Side-chain substitutions in a minibinder against a DUF2059 protein

The starting design was a 65-residue minibinder, modelled with its first two helices lying against a helical surface of the target, a DUF2059 domain-containing protein from Undibacterium. Every structure and every statement about binding here came from computation, not measurement.

The target sequence, possibly one domain of the full protein, was: MKLWHTLSLSLSFSLFVATAHAAAPTDASIKELLQATQSKELLQSVQSQIDNMTAGIMRDAASSTKIDEEKQKALDKFREKMIVIQKEELSWEKMEPMLISIYANSLTQEDVDGITAFYKSPAGKAYVQKIPAIMQQTMTQMQAKLKPMAEKVKQAQKELNEEFANIDKKKKSSK

The starting binder was: PSYFTLVIARNAAGIVLALAGDDPELIEKLTRELAEKAARKFEENGVPIPVEEQEELVREEVRLR

In silico complex, binder last:
């Protein structure tokens, strides 16, 4: 009785391990992971940022070239068309199949299930809901730190260029 | 370069050509100016990119059209 049950359990474990090891993640399980991580909403946020930056560039270009009101209206129509094109080319319907392929090539079914279970837990849901604000505050504070660093690097680069120019002038003068 | 910087460079190139037409001096002037503006906006949003890198991306997108 004990030996027979032990052999039965051992056979079941071997079959389970082999099946789990060989299994690629299903499309449906990856879709569930993408939903749990709010990947569609993240894509929409990226699209909004692209539109905002494009609008700012357009506004600065129009001001710089002093275009008339008729050309400004044409430029606004162009922006509207670019928004439509970007939404079509970066649509979730086109991006989802690409993401499913990437995830299927990168993760096992066990990975997908474990990550999904985390993001569906109360802690995972809180993380997903709070991460945009955390990232925004992180970017704001990093920008405050990186801005003076970038200016110092730019100044150091100017000093290097001036040193090379002075070396070259001295070599010309001395023959 | 990131996907984000490439999309912005492509949009900037479209604006250059819309404003400059086929005037080579104005194309070059606007390419440089819009690349500088894009790089400044990237820096303001915490994603710094060298102005020269953004300029090359915009110039290449203008050339492809």
């Amino acid at each position: 009785m004990k030996l027979w049950h032990t052999l039965s359990l051992s056979l079941s474990f071997s079959l389970f391990v082999a099946t789990a090891h060989a299994a690629a993640p299903t499309d449906a399980s990856i879709k569930e992971l993408l939903q749990a991580t709010q990947s569609k909403e993240l894509l929409q946020s990226v699209q909004s940022q692209i539109d905002n930056m494009t609008a700012g560039i357009m506004r600065d270009a129009a001001s710089s070239t002093k275009i008339d009101e008729e050309k400004q209206k044409a430029l606004d129509k162009f922006r509207e068309k670019m928004i439509v094109i970007q939404k079509e080319e970066l649509s979730w319907e086109k991006m989802e199949p690409m993401l499913i392929s990437i995830y299927a090539n990168s993760l096992t079914q066990e990975d997908v299930d474990g990550i999904t279970a985390f993001y569906k837990s109360p802690a995972g849901k809180a993380y997903v809901q709070k991460i945009p604000a955390i990232m925004q505050q992180t970017m704001t504070q990093m920008q405050a730190k990186l801005k003076p660093m970038a200016e110092k690097v730019k100044q150091a680069q100017k000093e290097l260029n001036e040193e090379f120019a002075n070396i070259d002038k001295k070599k010309k003068s001395s023959k | 370069p990131s996907y984000f910087t490439l999309v912005i460079a492509r949009n900037a190139a479209g604006i250059v050509l819309a404003l400059a037409g086929d005037d080579p001096e104005l194309i070059e002037k606007l390419t440089r100016e819009l690349a500088e503006k894009a790089a400044r906006k990237f820096e303001e949003n915490g994603v710094p990119i060298p102005v020269e890198e953004q300029e090359e991306l915009v110039r290449e997108e203008v050339r492809l059209r």

On the binder's first helix, Tyr3 lay against target Leu90, while Phe4, Val7 and Ile8 gathered around target Ile50. Binder Asn11 hydrogen-bonded to target Thr54, and Ile15 and Leu19 met target Met58 and Ala61, respectively. The second helix ran back along the same stretch, from Leu30 on target Thr65 to Phe42 on target Met53. Each round was compared with the reference, meaning the best design so far, which at first was this one.

In round 1, p.Glu33Asp and p.Asn45Ser were examined together. Predicted binding was essentially unaffected, and neither was kept. Binder Glu33 had hydrogen-bonded to target Ser64, and Asn45 had grazed target Met53. The shorter replacements made no lasting contact, which suggested that these polar side chains on the second helix contributed little.

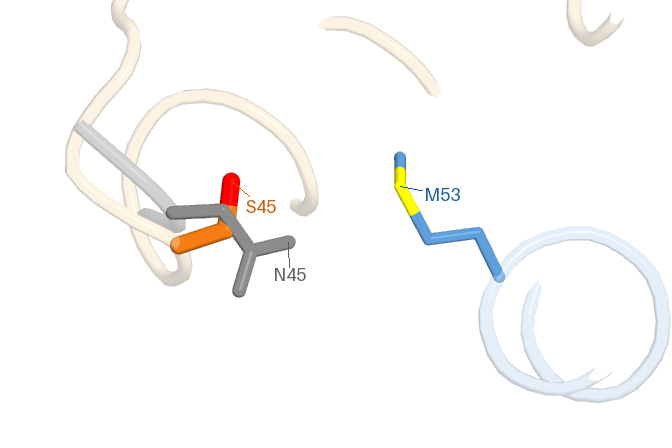
The p.Asn45Ser substitution near target Met53, with the old side chain gray, the new one orange and target residues blue, as in all close-ups. Only one of the repeated predictions is pictured each time, with dashes for its possible hydrogen bonds; the text goes by what most predictions agree on, which may be fewer bonds.

For round 2, our model estimated that p.Gly46Tyr greatly diminished binding. Gly46, in a binder loop, had only brushed target Gln143, and with tyrosine there the binder could not be placed reliably. The loop may have lacked room for an aromatic ring.

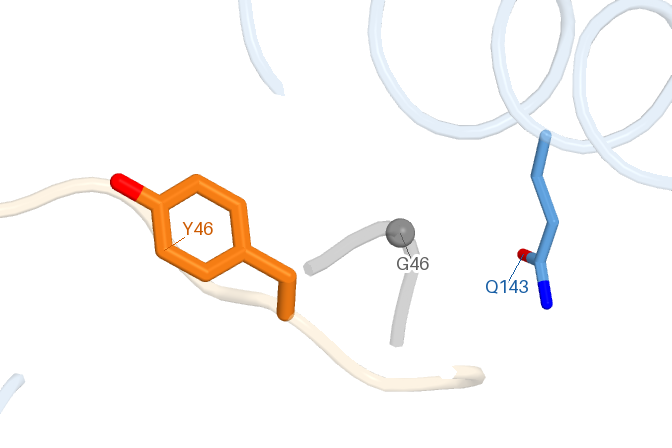
The p.Gly46Tyr variant laid onto the reference pose, with target Gln143.

In the p.Leu19Gln variant of round 3, the binder's predicted hold on the target was weaker. Leu19 had rested on target Ala61, whereas the glutamine variant had no dependable pose. An alanine methyl group offers an amide no hydrogen-bond partner, so this site probably preferred a nonpolar side chain.

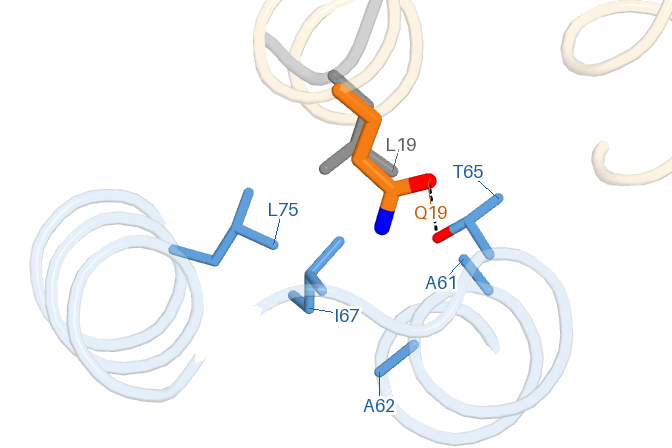
The p.Leu19Gln substitution with target Ala61, Ala62, Thr65, Ile67 and Leu75.

Round 4 examined p.Ala38Val with p.Lys41Tyr, and the pair diminished predicted binding. On the second helix, Ala38 had lightly touched target Met53 and Ile57, while Lys41 had lain over target Gly56 and formed a salt bridge with Asp60. The new arrangement was uncertain. Either the lost charge or crowding by the branched valine could have been responsible.

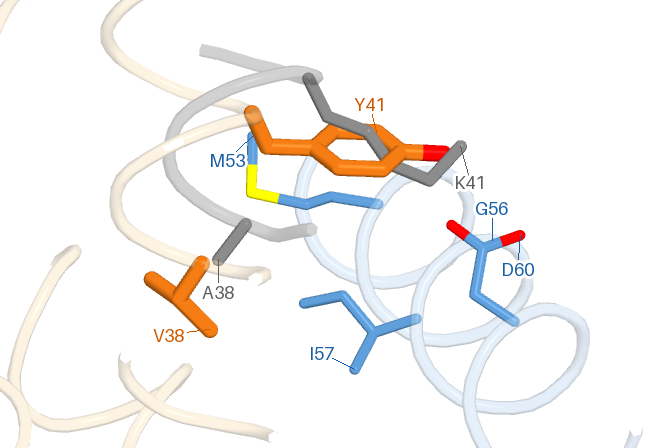
The p.Ala38Val and p.Lys41Tyr substitutions with target Met53, Gly56, Ile57 and Asp60.

In round 5, our model estimated that p.Gly46Asn left binding about the same, so the reference stood. The binder loop exchanged its glancing contact with target Gln143 for packing against Met139, without evident benefit. Asparagine is smaller than tyrosine and adopts glycine-like backbone angles more readily, which may explain why it was tolerated.

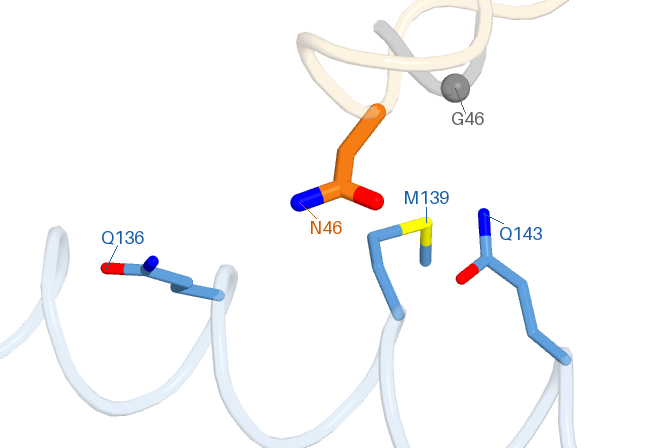
The p.Gly46Asn substitution with target Gln136, Met139 and Gln143.

With p.Ile15Gln, in round 6, the binder's modelled grip was weaker. Ile15 had packed from the first helix against target Met58, and no trustworthy pose emerged for its replacement. A polar amide was presumably a poor partner for that greasy methionine.

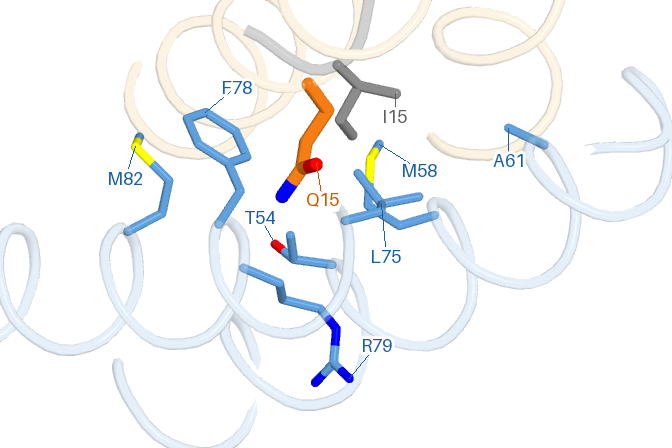
The p.Ile15Gln substitution amid target residues including Thr54, Met58, Phe78 and Met82.

Round 7 tested p.Glu44Pro. Computed binding to the target was reduced by it. Binder Glu44 had made no persistent contact, and the variant's placement was unclear, so contacts did not explain the loss. Proline lacks a backbone amide hydrogen and may have disrupted the end of the second helix.

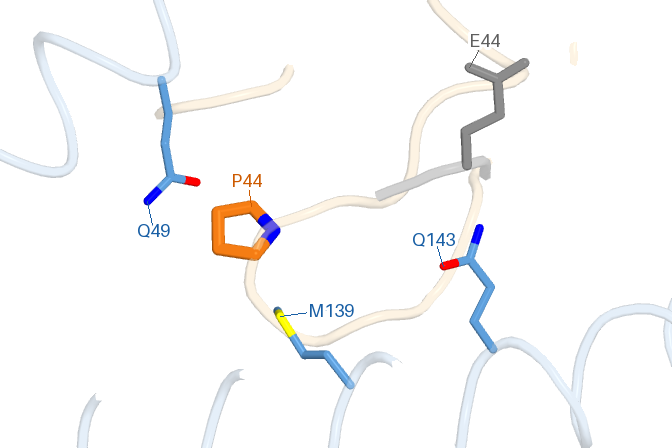
The p.Glu44Pro variant laid onto the reference pose, with target Gln49, Met139 and Gln143.

For round 8, our model estimated that p.Ile15Phe together with p.Lys41Phe diminished binding. The original residues had engaged target Met58, Gly56 and Asp60, but the variant could not be positioned with confidence. A ring might have been too bulky at binder position 15, and phenylalanine at 41 could form no salt bridge. The two effects were not separated.

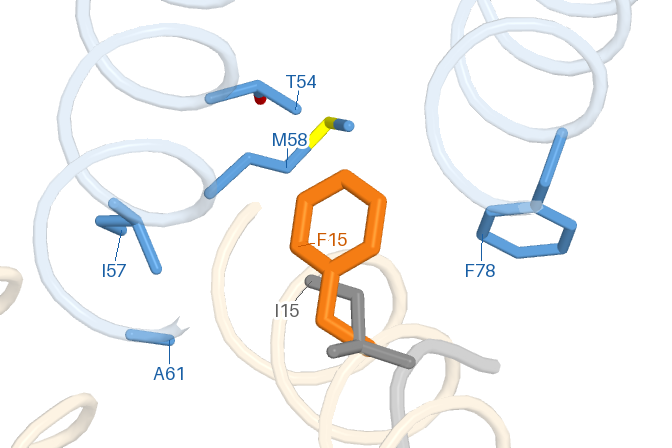
The p.Ile15Phe substitution with target Thr54, Ile57, Met58, Ala61 and Phe78.

In the p.Phe42Asp variant of round 9, the predicted hold was weaker. Binder Phe42 had covered target Met53, and the aspartate variant gave no reliable complex. The likely cost was replacing a hydrophobic contact with a short, charged group that prefers water.

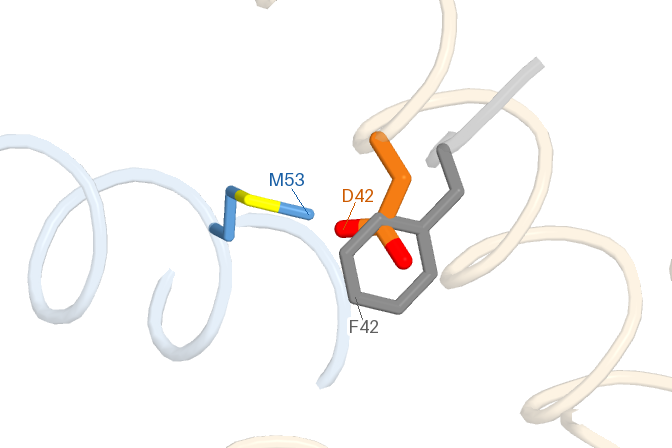
The p.Phe42Asp substitution beside target Met53.

Round 10 examined p.Leu30Phe. Predicted binding was little changed, and the substitution was not retained. Binder Leu30 had packed against target Thr65, which the phenylalanine only skimmed. A larger side chain apparently offered no advantage at this edge of the interface.

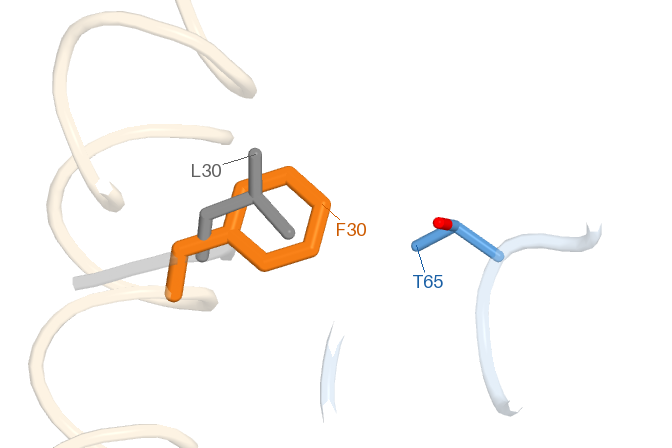
The p.Leu30Phe substitution beside target Thr65.

In round 11, our model estimated that p.Leu19Gln with p.Lys37Glu sharply diminished binding. Binder Leu19 and Lys37 had leaned on target Ala61 and Asp60, respectively, and the variant had no convincing pose. The drop exceeded that for p.Leu19Gln alone, suggesting an added penalty from placing a negative glutamate near the target's negative aspartate.

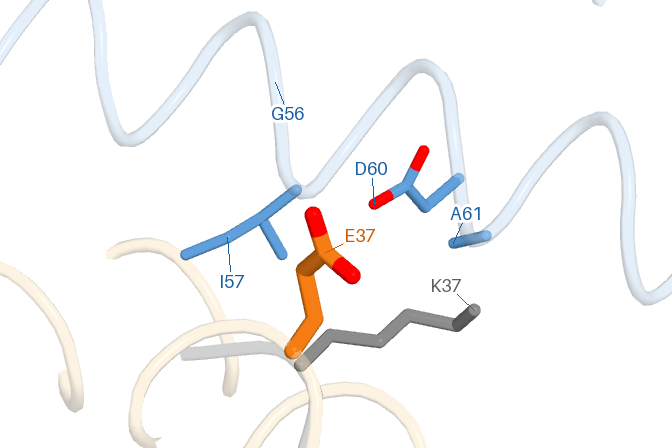
The p.Lys37Glu substitution laid onto the reference pose, with target Gly56, Ile57, Asp60 and Ala61.

With p.Val7Trp, in round 12, the binder was expected to hold the target less firmly. Val7 had sat against target Ile50, while the contacts of the tryptophan could not be established. Its large indole was probably too much for a space that suited valine.

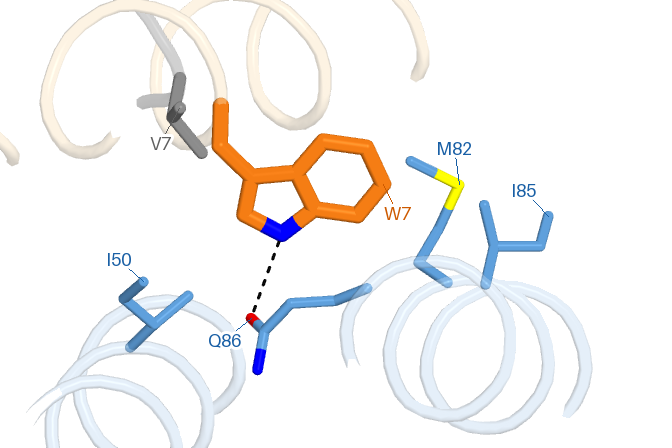
The p.Val7Trp substitution with target Ile50, Met82, Ile85 and Gln86.

Round 13 combined p.Phe4Trp and p.Leu34Tyr, and predicted binding fell. Binder Phe4 had contacted target Gln49, Ile50 and Met53, and Leu34 had contacted target Ile57 and Ala61. The variant's pose was unresolved. Both substitutions enlarged residues already packed against the target, so either might have caused crowding.

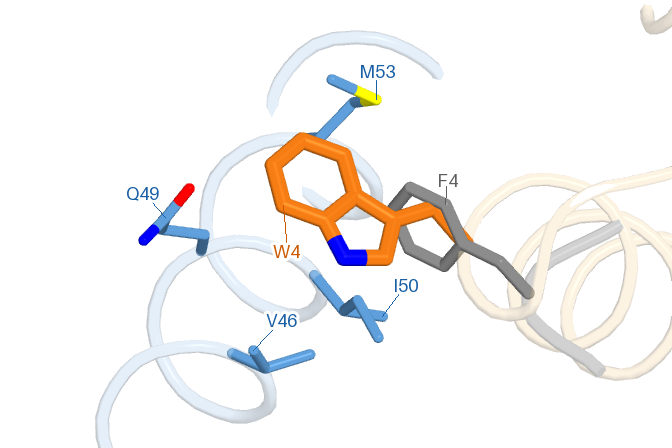
The p.Phe4Trp substitution with target Val46, Gln49, Ile50 and Met53.

For round 14, our model estimated that p.Glu33Asn with p.Phe42Val lowered binding. The old side chains had met target Ser64 and Met53, and the new ones could not be located securely. Since binder position 33 had tolerated shortening earlier, suspicion fell on the valine, which is short and poorly suited to helices, though it was not tested alone.

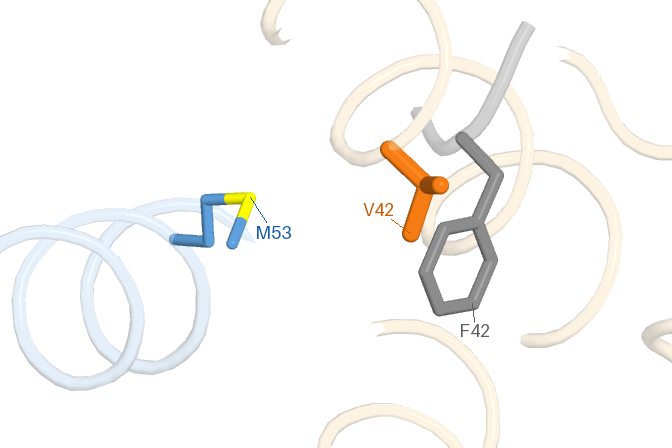
The p.Phe42Val substitution beside target Met53.

In the round 15 variant, carrying p.Phe4Pro and p.Phe42Leu, the predicted hold was stronger, and this became the reference. Binder Pro4 kept only a light touch on target Ile50 in place of the phenylalanine's broad contact. Leu42 still packed against target Met53, and binder Asn45 now did too. Proline is generally tolerated in a helix's first turn, and leucine may have fitted the methionine better than aspartate or valine, but neither substitution could be credited separately.

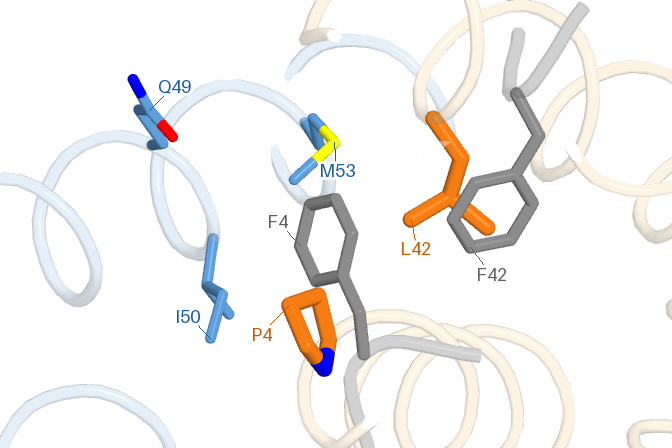
The p.Phe4Pro and p.Phe42Leu substitutions with target Gln49, Ile50 and Met53.

Round 16 examined p.Ala38Trp with p.Val47Met. Predicted binding was diminished, and both were dropped. Where binder Ala38 had just reached target Ile57, tryptophan covered Gly56, Ile57 and Asp60. Met47 brought a previously unengaged loop position onto target Gln49 and Met53. Binder Pro4 and Ala12 also gained packing, while Lys41 lost its contact with target Gly56. The tryptophan may have displaced the lysine, but the added contacts did not account for the decline.

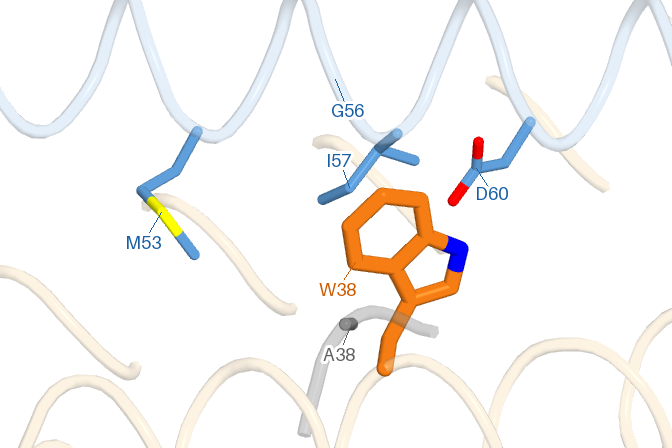
The p.Ala38Trp substitution with target Met53, Gly56, Ile57 and Asp60.

In round 17, our model estimated that p.Val47Tyr boosted binding, and it joined the reference. Valine had made no stable contact from the binder loop, whereas tyrosine hydrogen-bonded to target Gln49. Binder Pro4 also settled against target Ile50. The long, polar-tipped side chain seemed to span a gap that valine could not.

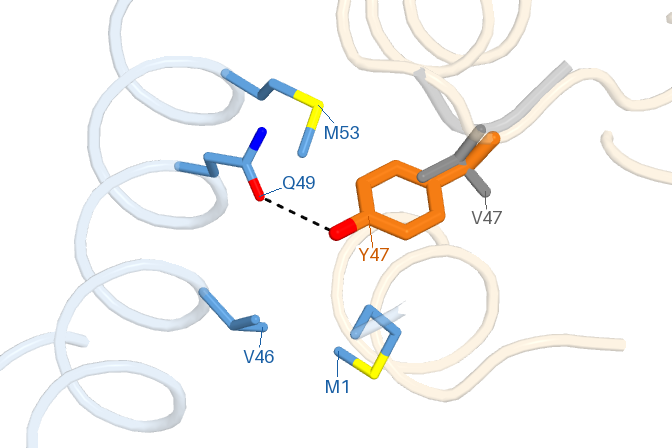
The p.Val47Tyr substitution with target Met1, Val46, Gln49 and Met53.

In the p.Glu33Asp variant of round 18, the computed hold was about unchanged, and glutamate stayed. Binder Glu33 only grazed target Ser64 in this reference, and aspartate had no consistent partner. As in round 1, that contact appeared dispensable.

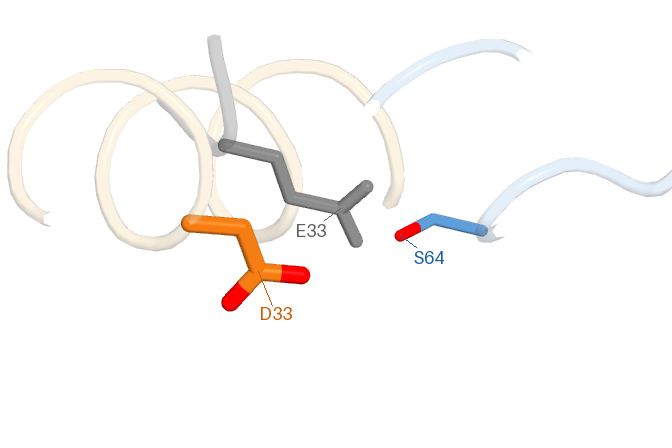
The p.Glu33Asp substitution beside target Ser64.

Round 19 examined p.Arg10Phe. Predicted binding was enhanced, and the substitution was kept. Arg10, on the first helix, had no regular target contact, and phenylalanine merely brushed target Gln86. Elsewhere, binder Tyr3, Ile8 and Ala18 gained packing on target Leu43, Ile57 and Phe78, respectively. The benefit may therefore have been indirect, through better seating of the whole helix.

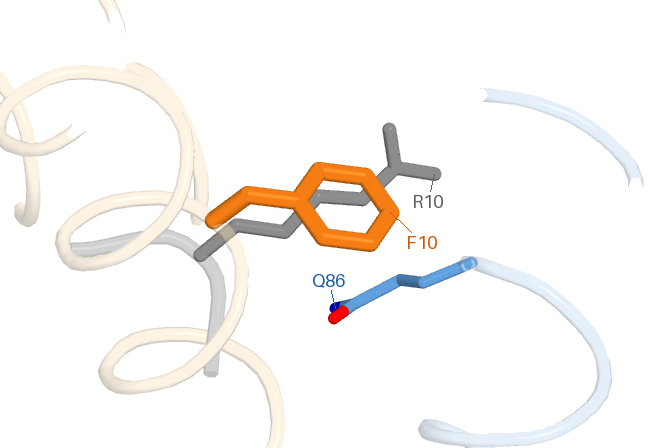
The p.Arg10Phe substitution beside target Gln86.

The best design overall carried p.Phe4Pro, p.Arg10Phe, p.Phe42Leu and p.Val47Tyr. It ranked far above the start in predicted binding, and its interface was modelled with confidence.

Its sequence was: PSYPTLVIAFNAAGIVLALAGDDPELIEKLTRELAEKAARKLEENGYPIPVEEQEELVREEVRLR

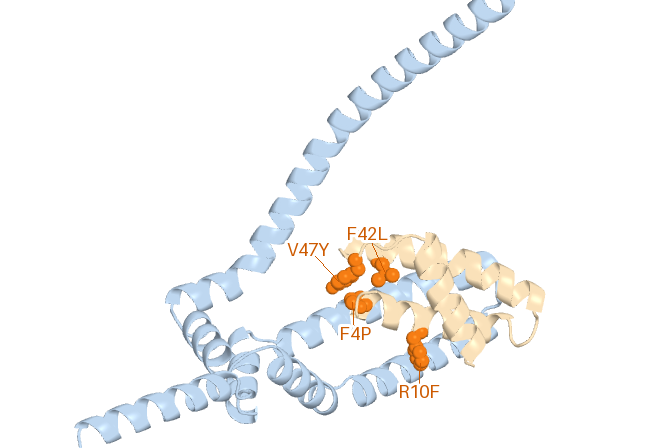
The whole final complex, with the target pale blue, the binder pale orange and side chains that differ from the start as orange spheres.

Taken together, the predictions favored closely fitting nonpolar side chains along the target's stripe of Ile50, Met53, Ile57, Met58 and Ala61. Binder Val7, Ile8, Ile15, Leu19, Leu34 and Leu42 supplied them, with Leu42 favored in company with Pro4. Polar groups bordered this core in the final model: binder Tyr3 hydrogen-bonded to target Gln47, Asn11 to target Thr54 and Gln86, and Tyr47 to target Gln49, although positions 3, 8 and 11 were never varied. Phenylalanine was preferred to arginine at binder position 10, while positions 30 and 33 tolerated conservative changes.

The predictions argued against polar replacements at binder positions 15, 19 and 42, a negative charge facing target Asp60, large rings at binder positions 7 and 46, and proline late in the second helix. More tentatively, because those substitutions came in pairs, they favored keeping binder Ile15 and Leu34 aliphatic, Ala38 small and position 41 a lysine. Extra bulk helped where it reached in from the margin, at positions 10 and 47, and variants that enlarged the packed core fared worse.